# A nanobody against an XRE family transcriptional regulator

The target is an XRE family transcriptional regulator from Enterobacterales, or possibly one domain of it.

Target sequence: MSSDYEKKLKEIRVSEGLTQAEFADITGVNIGTIKNYESGNREVGLSVVDRVIKSRDFEKYTIWLMTGKTNEAAGQISPSLSPDGQERTSPSQTSRKTGTRRG

Starting nanobody: ELQLVESGGGLVQAGGSLTVSCAASGSVLGGMIVGWSRQAPGKERELVAEILSRGSANYADTVKGRFTISRDNAKNTLYLQMNSLKPEDTAMYYCAALGPDSRGGLARLYWGQGTQVTVSG

The site on the target is largely helical. It combines a hydrophobic surface, including Tyr5, Leu46, Val49, Ile53 and Met66, with the acids Asp4, Glu6, Glu43 and Asp50. Numbering is sequential along each chain and follows no antibody scheme.

At the start, the nanobody rests Ile33 of its CDR1 loop and Leu98 of CDR3 on the hydrophobic surface, while CDR2 runs along target residues Glu43 to Ser47. All structures and changes in binding described here come from computation, with none measured. Each variant is made from the best nanobody so far, the incumbent, and compared with it.

1. Changing leucine 52 to glycine in CDR2 gives a variant that scores below the starting design. The leucine lies against target Glu43 and Val44, and without it the complex cannot be modelled reliably. That packing may help to seat the loop in this sequence.

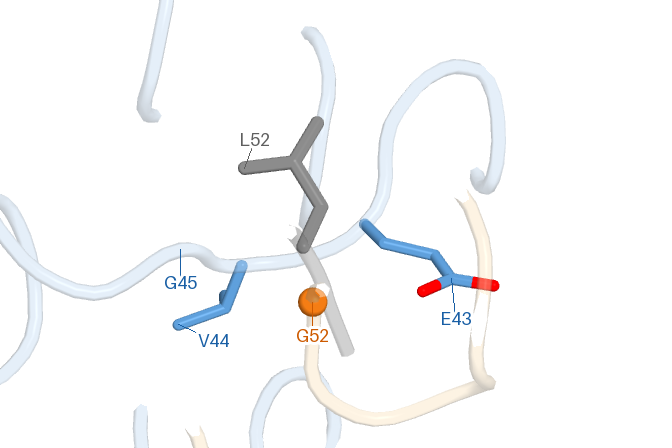
Leucine 52 to glycine, with the old side chain in gray, the new residue in orange and target Glu43, Val44 and Gly45 in blue. Only one of the repeated predictions is pictured each time, with dashes for its possible hydrogen bonds; only those that persist from model to model count as bonds in the text.

2. For proline 100 to leucine in CDR3, the predicted effect is positive, and the variant becomes the incumbent. Proline only grazes target Thr67, whereas leucine packs against target Met66. The longer side chain probably reaches hydrophobic surface that the compact ring cannot cover.

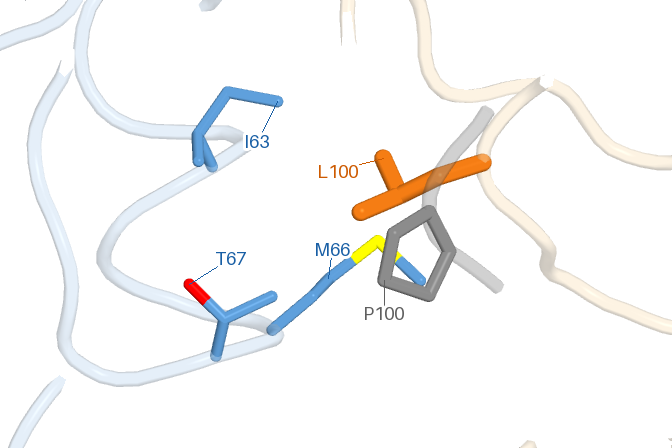
Proline 100 to leucine beside target Ile63, Met66 and Thr67.

3. Glycine 99 to methionine, arginine 108 to phenylalanine and leucine 109 to arginine, all in CDR3, together score below the incumbent. Beforehand, Gly99 brushes target Met66, Arg108 brushes target Ile53, and Leu109 rests on target Asp50. An arginine could in principle pair with that acid, but the variant has no dependable pose in which to examine any of the substitutions.

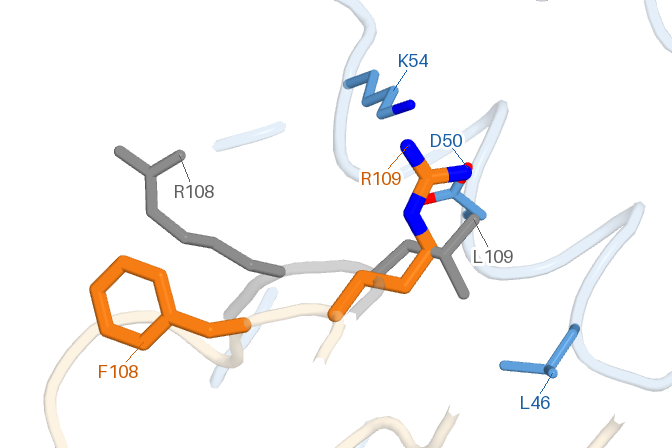
Leucine 109 to arginine and arginine 108 to phenylalanine, with target Leu46, Asp50 and Lys54.

4. Methionine 32 to leucine in CDR1, paired with serine 53 to alanine in CDR2, scores above the incumbent, and both are kept. Leu32 lightly touches target Met66, where methionine has no lasting contact. Ala53 packs against target Tyr5 as the serine does, and binder Ile33 loses target Val49. A methyl group may suit the aromatic ring better than a hydroxyl, but neither substitution is tested alone.

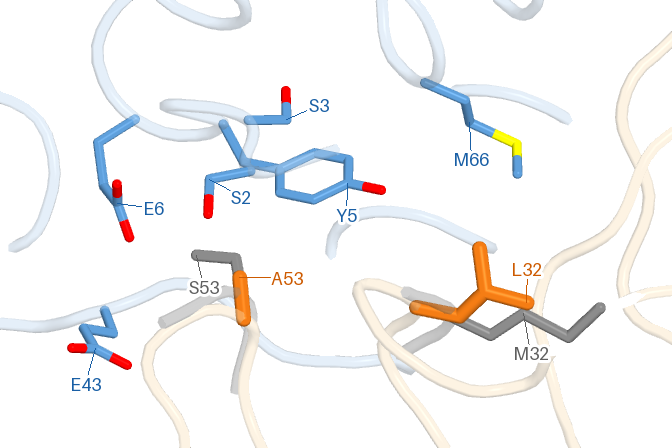
Serine 53 to alanine and methionine 32 to leucine, with target residues including Tyr5, Glu6, Glu43 and Met66.

5. With glycine 31 to alanine in CDR1, the predicted effect is strongly negative. Neither residue keeps a contact with the target, so contacts do not explain the loss. The loop may need a backbone shape that glycine adopts more easily than other residues.

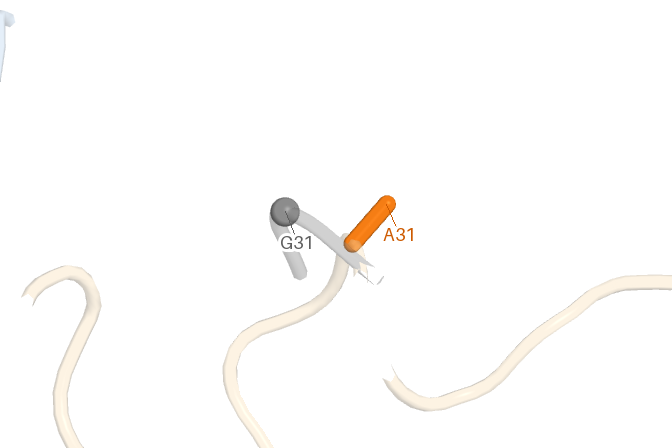
Glycine 31 to alanine, with no target residue near enough to draw.

6. Leucine 98 to isoleucine in CDR3 scores above the incumbent and is carried forward. Isoleucine retains target Leu46, Val49 and Met66 and adds Ile53, suggesting that its branching fits this surface better. Elsewhere, binder Leu100 gives up its packing on target Met66 and binder Leu29 gains such a contact. The backbone of binder Gly30 also forms hydrogen bonds to target Tyr5 and the Met66 backbone.

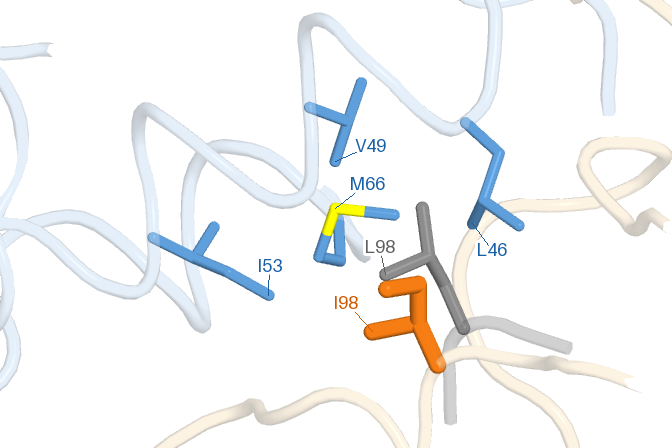
Leucine 98 to isoleucine among target Leu46, Val49, Ile53 and Met66.

7. Glycine 31 to tryptophan scores far below the incumbent. The glycine only skims target Tyr5, and the tryptophan variant cannot be placed with confidence. Since even alanine is costly here, loop geometry is a likelier cause than the bulk of the ring alone.

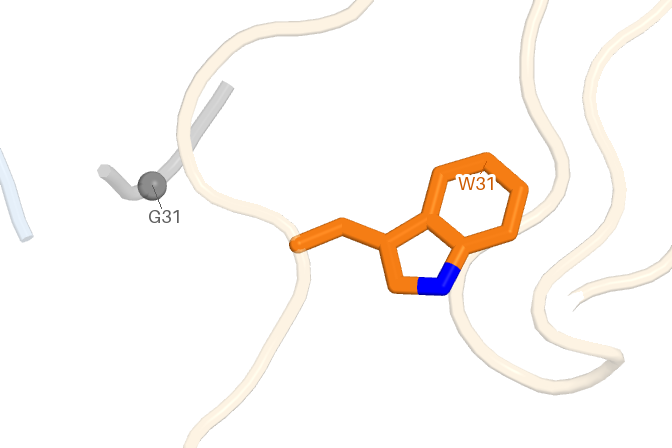
Glycine 31 to tryptophan, laid onto the earlier design's pose, with no target residue close enough to show.

8. Leucine 52 to glycine, now in the newer incumbent, has a large negative predicted effect. Packing on target Glu43 dwindles to faint contact with Glu43 and Val44. Binder Ile33, Arg54 and Ser56 gain contacts, but those of binder Leu29 and Gly30 disappear, which suggests a shift extending beyond CDR2.

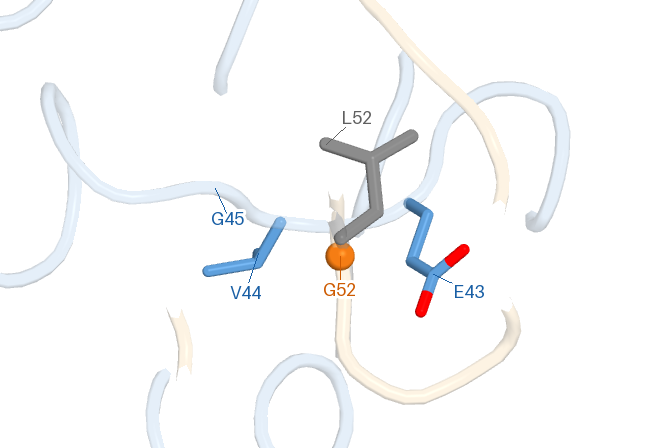
Leucine 52 to glycine next to target Glu43, Val44 and Gly45.

9. Combining leucine 52 to glycine with alanine 107 to glycine in CDR3 yields a variant that scores far below the incumbent. Position 52 again loosens its hold on target Glu43. Ala107 packs on target Thr62 and bonds to it through the backbone, whereas Gly107 merely brushes target Ile53, Thr62 and Met66. The binder's Leu29 and Gly30 contacts are lost too. Removing side chains from two loops plausibly leaves both less well anchored.

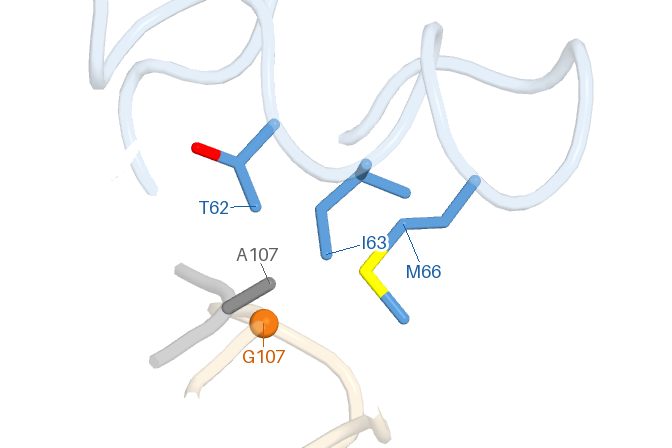
Alanine 107 to glycine near target Thr62, Ile63 and Met66.

10. For glycine 31 to tyrosine with isoleucine 33 to leucine, both in CDR1, the predicted effect is negative. Tyr31 finds no steady partner, while Leu33 keeps target Tyr5, Gly45 and Leu46 and adds Val49. Binder Glu50, Leu52 and Ile98 gain contacts as Leu29 and Gly30 lose theirs. The other results at position 31 make the tyrosine a suspect, though its share is not isolated.

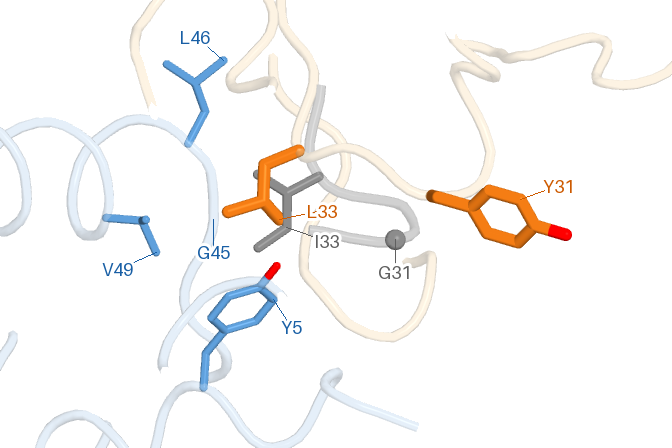
Isoleucine 33 to leucine and glycine 31 to tyrosine, with target Tyr5, Gly45, Leu46 and Val49.

11. Alanine 107 to glycine on its own scores below the incumbent. The packing and hydrogen bond to target Thr62 give way to glancing contacts, and binder Leu29 and Gly30 again disengage. The methyl group probably both fills space and restrains the loop.

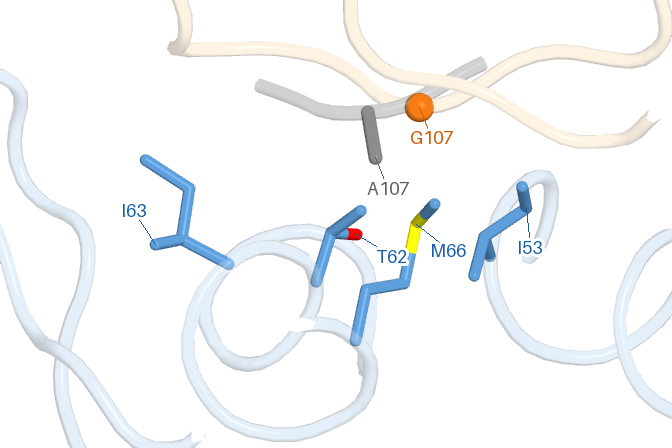
Alanine 107 to glycine beside target Ile53, Thr62, Ile63 and Met66.

12. Leucine 52 to glycine and alanine 57 to isoleucine in CDR2, with glycine 99 to alanine in CDR3, have a positive predicted effect, and all three enter the incumbent. Gly52 only grazes target Glu43 and Val44, position 57 has no steady contact before or after, and Ala99 gains a light touch on target Met66. Target Glu43 acquires a hydrogen bond from the backbone of binder Ala53 and packing from binder Ser56, while binder Ile33 regains target Val49. The binder's Leu29 and Gly30 contacts vanish here as well, so they appear dispensable. Because Gly52 alone is unfavorable in earlier incumbents, its companions may let the loops settle differently, but no single substitution can take the credit.

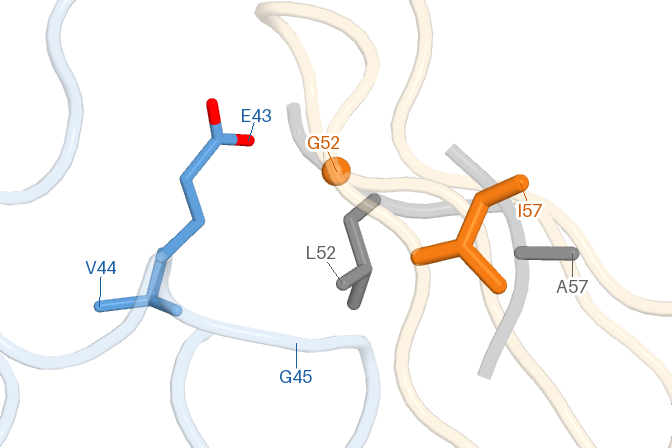
Leucine 52 to glycine and alanine 57 to isoleucine, with target Glu43, Val44 and Gly45.

13. Alanine 107 to leucine with arginine 108 to glutamine scores far below the incumbent. Ala107 now packs against target Ile53 and Met66, of which leucine keeps only Met66, and glutamine loses the arginine's faint contact with Ile53. Binder Ile33, Ala53 and Ile98 also lose contacts. The larger leucine may displace its neighbors, or the missing arginine may be responsible.

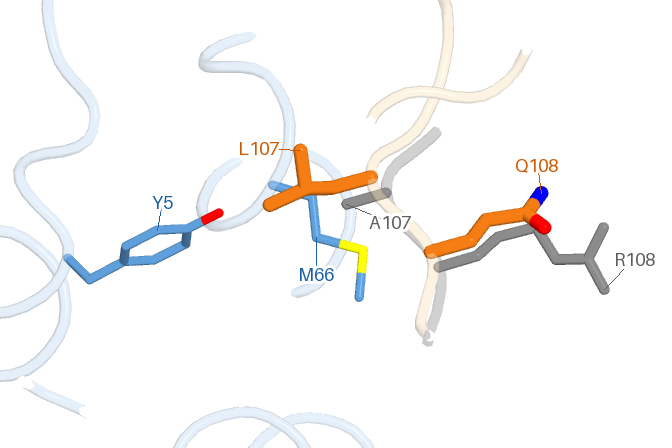
Alanine 107 to leucine and arginine 108 to glutamine near target Tyr5 and Met66, with the old binder laid onto the new pose.

14. The predicted effect of leucine 109 to serine is negative. Packing against target Asp50 becomes a hydrogen bond to it, and despite some gains elsewhere, binder Arg54 loses its salt bridge to target Asp4. A hydrogen bond must compete with water, and this one may not repay the lost packing.

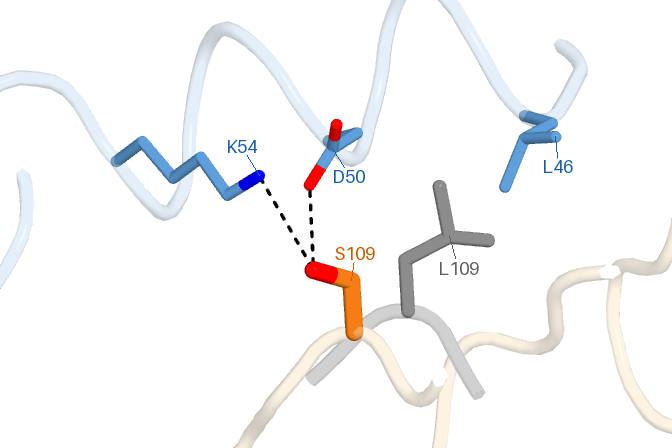
Leucine 109 to serine beside target Leu46, Asp50 and Lys54.

15. Arginine 108 to valine scores far below the incumbent. Both residues make only marginal contact with target Ile53, so the contacts offer no explanation. Arginine may contribute through its charge near an acidic site, or by supporting the shape of CDR3.

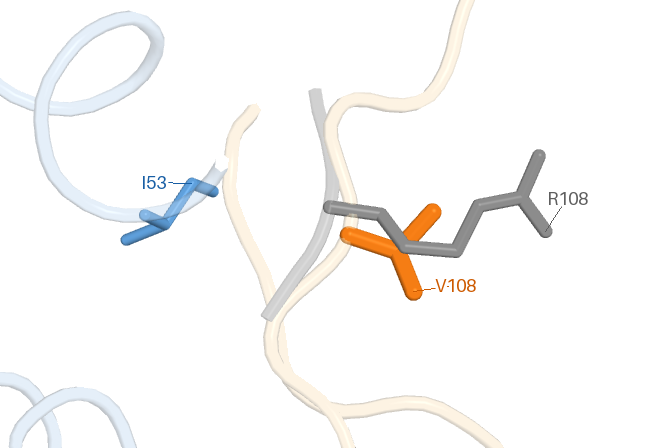
Arginine 108 to valine next to target Ile53.

16. For arginine 54 to aspartate in CDR2, with leucine 100 to valine and leucine 106 to isoleucine in CDR3, the predicted effect is strongly negative. No trustworthy pose emerges. In the incumbent, Arg54 forms salt bridges with target Asp4, Glu6 and Glu43, Leu100 again lies on target Met66, and Leu106 skims target Ile63. An aspartate among those acids would be expected to repel them, although the other substitutions may contribute.

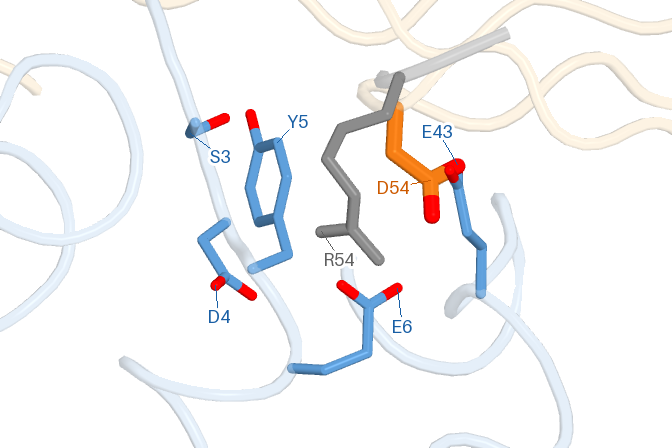
Arginine 54 to aspartate, laid onto the earlier design's pose, with target residues including Asp4, Glu6 and Glu43.

17. Glycine 52 to leucine and isoleucine 98 to leucine restore two starting residues, and the variant scores far below the incumbent. Leu52 packs on target Glu43, but binder Ala53 and Arg54 lose their backbone hydrogen bonds to it. Leu98 holds target Leu46 and Val49 while dropping Asp50 and Met66. The result agrees with the earlier preference for Ile98 and leaves the separate effect of Leu52 unresolved.

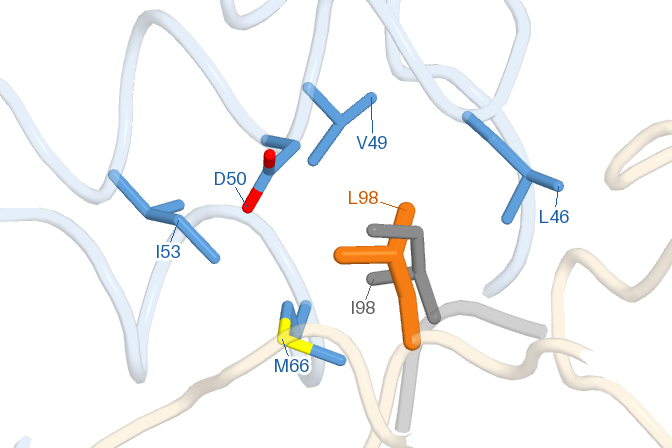
Isoleucine 98 to leucine among target Leu46, Val49, Asp50, Ile53 and Met66.

18. Isoleucine 33 to leucine, isoleucine 98 to arginine and leucine 100 to phenylalanine together have a large negative predicted effect. The original residues cover much of the target's hydrophobic surface, including Tyr5, Leu46, Val49 and Met66, and the variant's placement is uncertain. Burying a charge at position 98 is a plausible cause, though it is not tested alone.

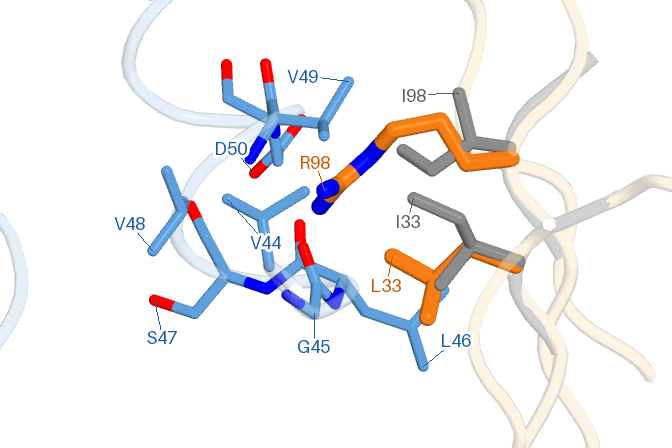
Isoleucine 98 to arginine and isoleucine 33 to leucine, laid onto the earlier design's pose, with target residues Val44 through Asp50.

The best design is variant 12, which scores far above the start and has a confidently predicted interface. It carries the new residues Leu32, Gly52, Ala53, Ile57, Ile98, Ala99 and Leu100.

Final nanobody: ELQLVESGGGLVQAGGSLTVSCAASGSVLGGLIVGWSRQAPGKERELVAEIGARGSINYADTVKGRFTISRDNAKNTLYLQMNSLKPEDTAMYYCAAIALDSRGGLARLYWGQGTQVTVSG

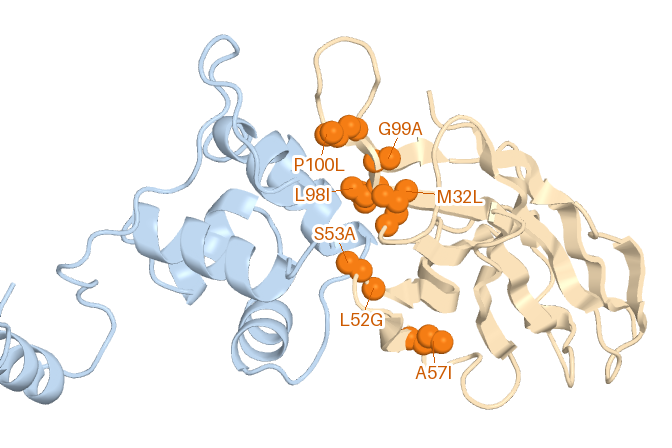
The final complex, with the target in pale blue, the binder in pale orange and side chains that differ from the start as orange spheres.

The predictions favor aliphatic side chains over the target's hydrophobic surface. Binder Ile33 and Ile98 share target Leu46 and Val49, with isoleucine preferred to leucine at 98. Around them, binder Leu100 and the small Ala107 meet target Met66, and binder Leu109 rests on target Asp50. For the acidic region, the predictions favor a positive residue at binder position 54, supported by hydrogen bonds from binder Ser56 and the Ala53 backbone to target Glu43, and from binder Glu50 to the backbone of target Leu46.

They also favor keeping the binder's Gly31 and Arg108, however little these touch the target. They disfavor trimming Ala107 to glycine or Leu109 to serine and, on the weaker evidence of combined substitutions, an acid at 54 or an arginine at 98. Glycine at 52 is favored only in the company of Ile57 and Ala99.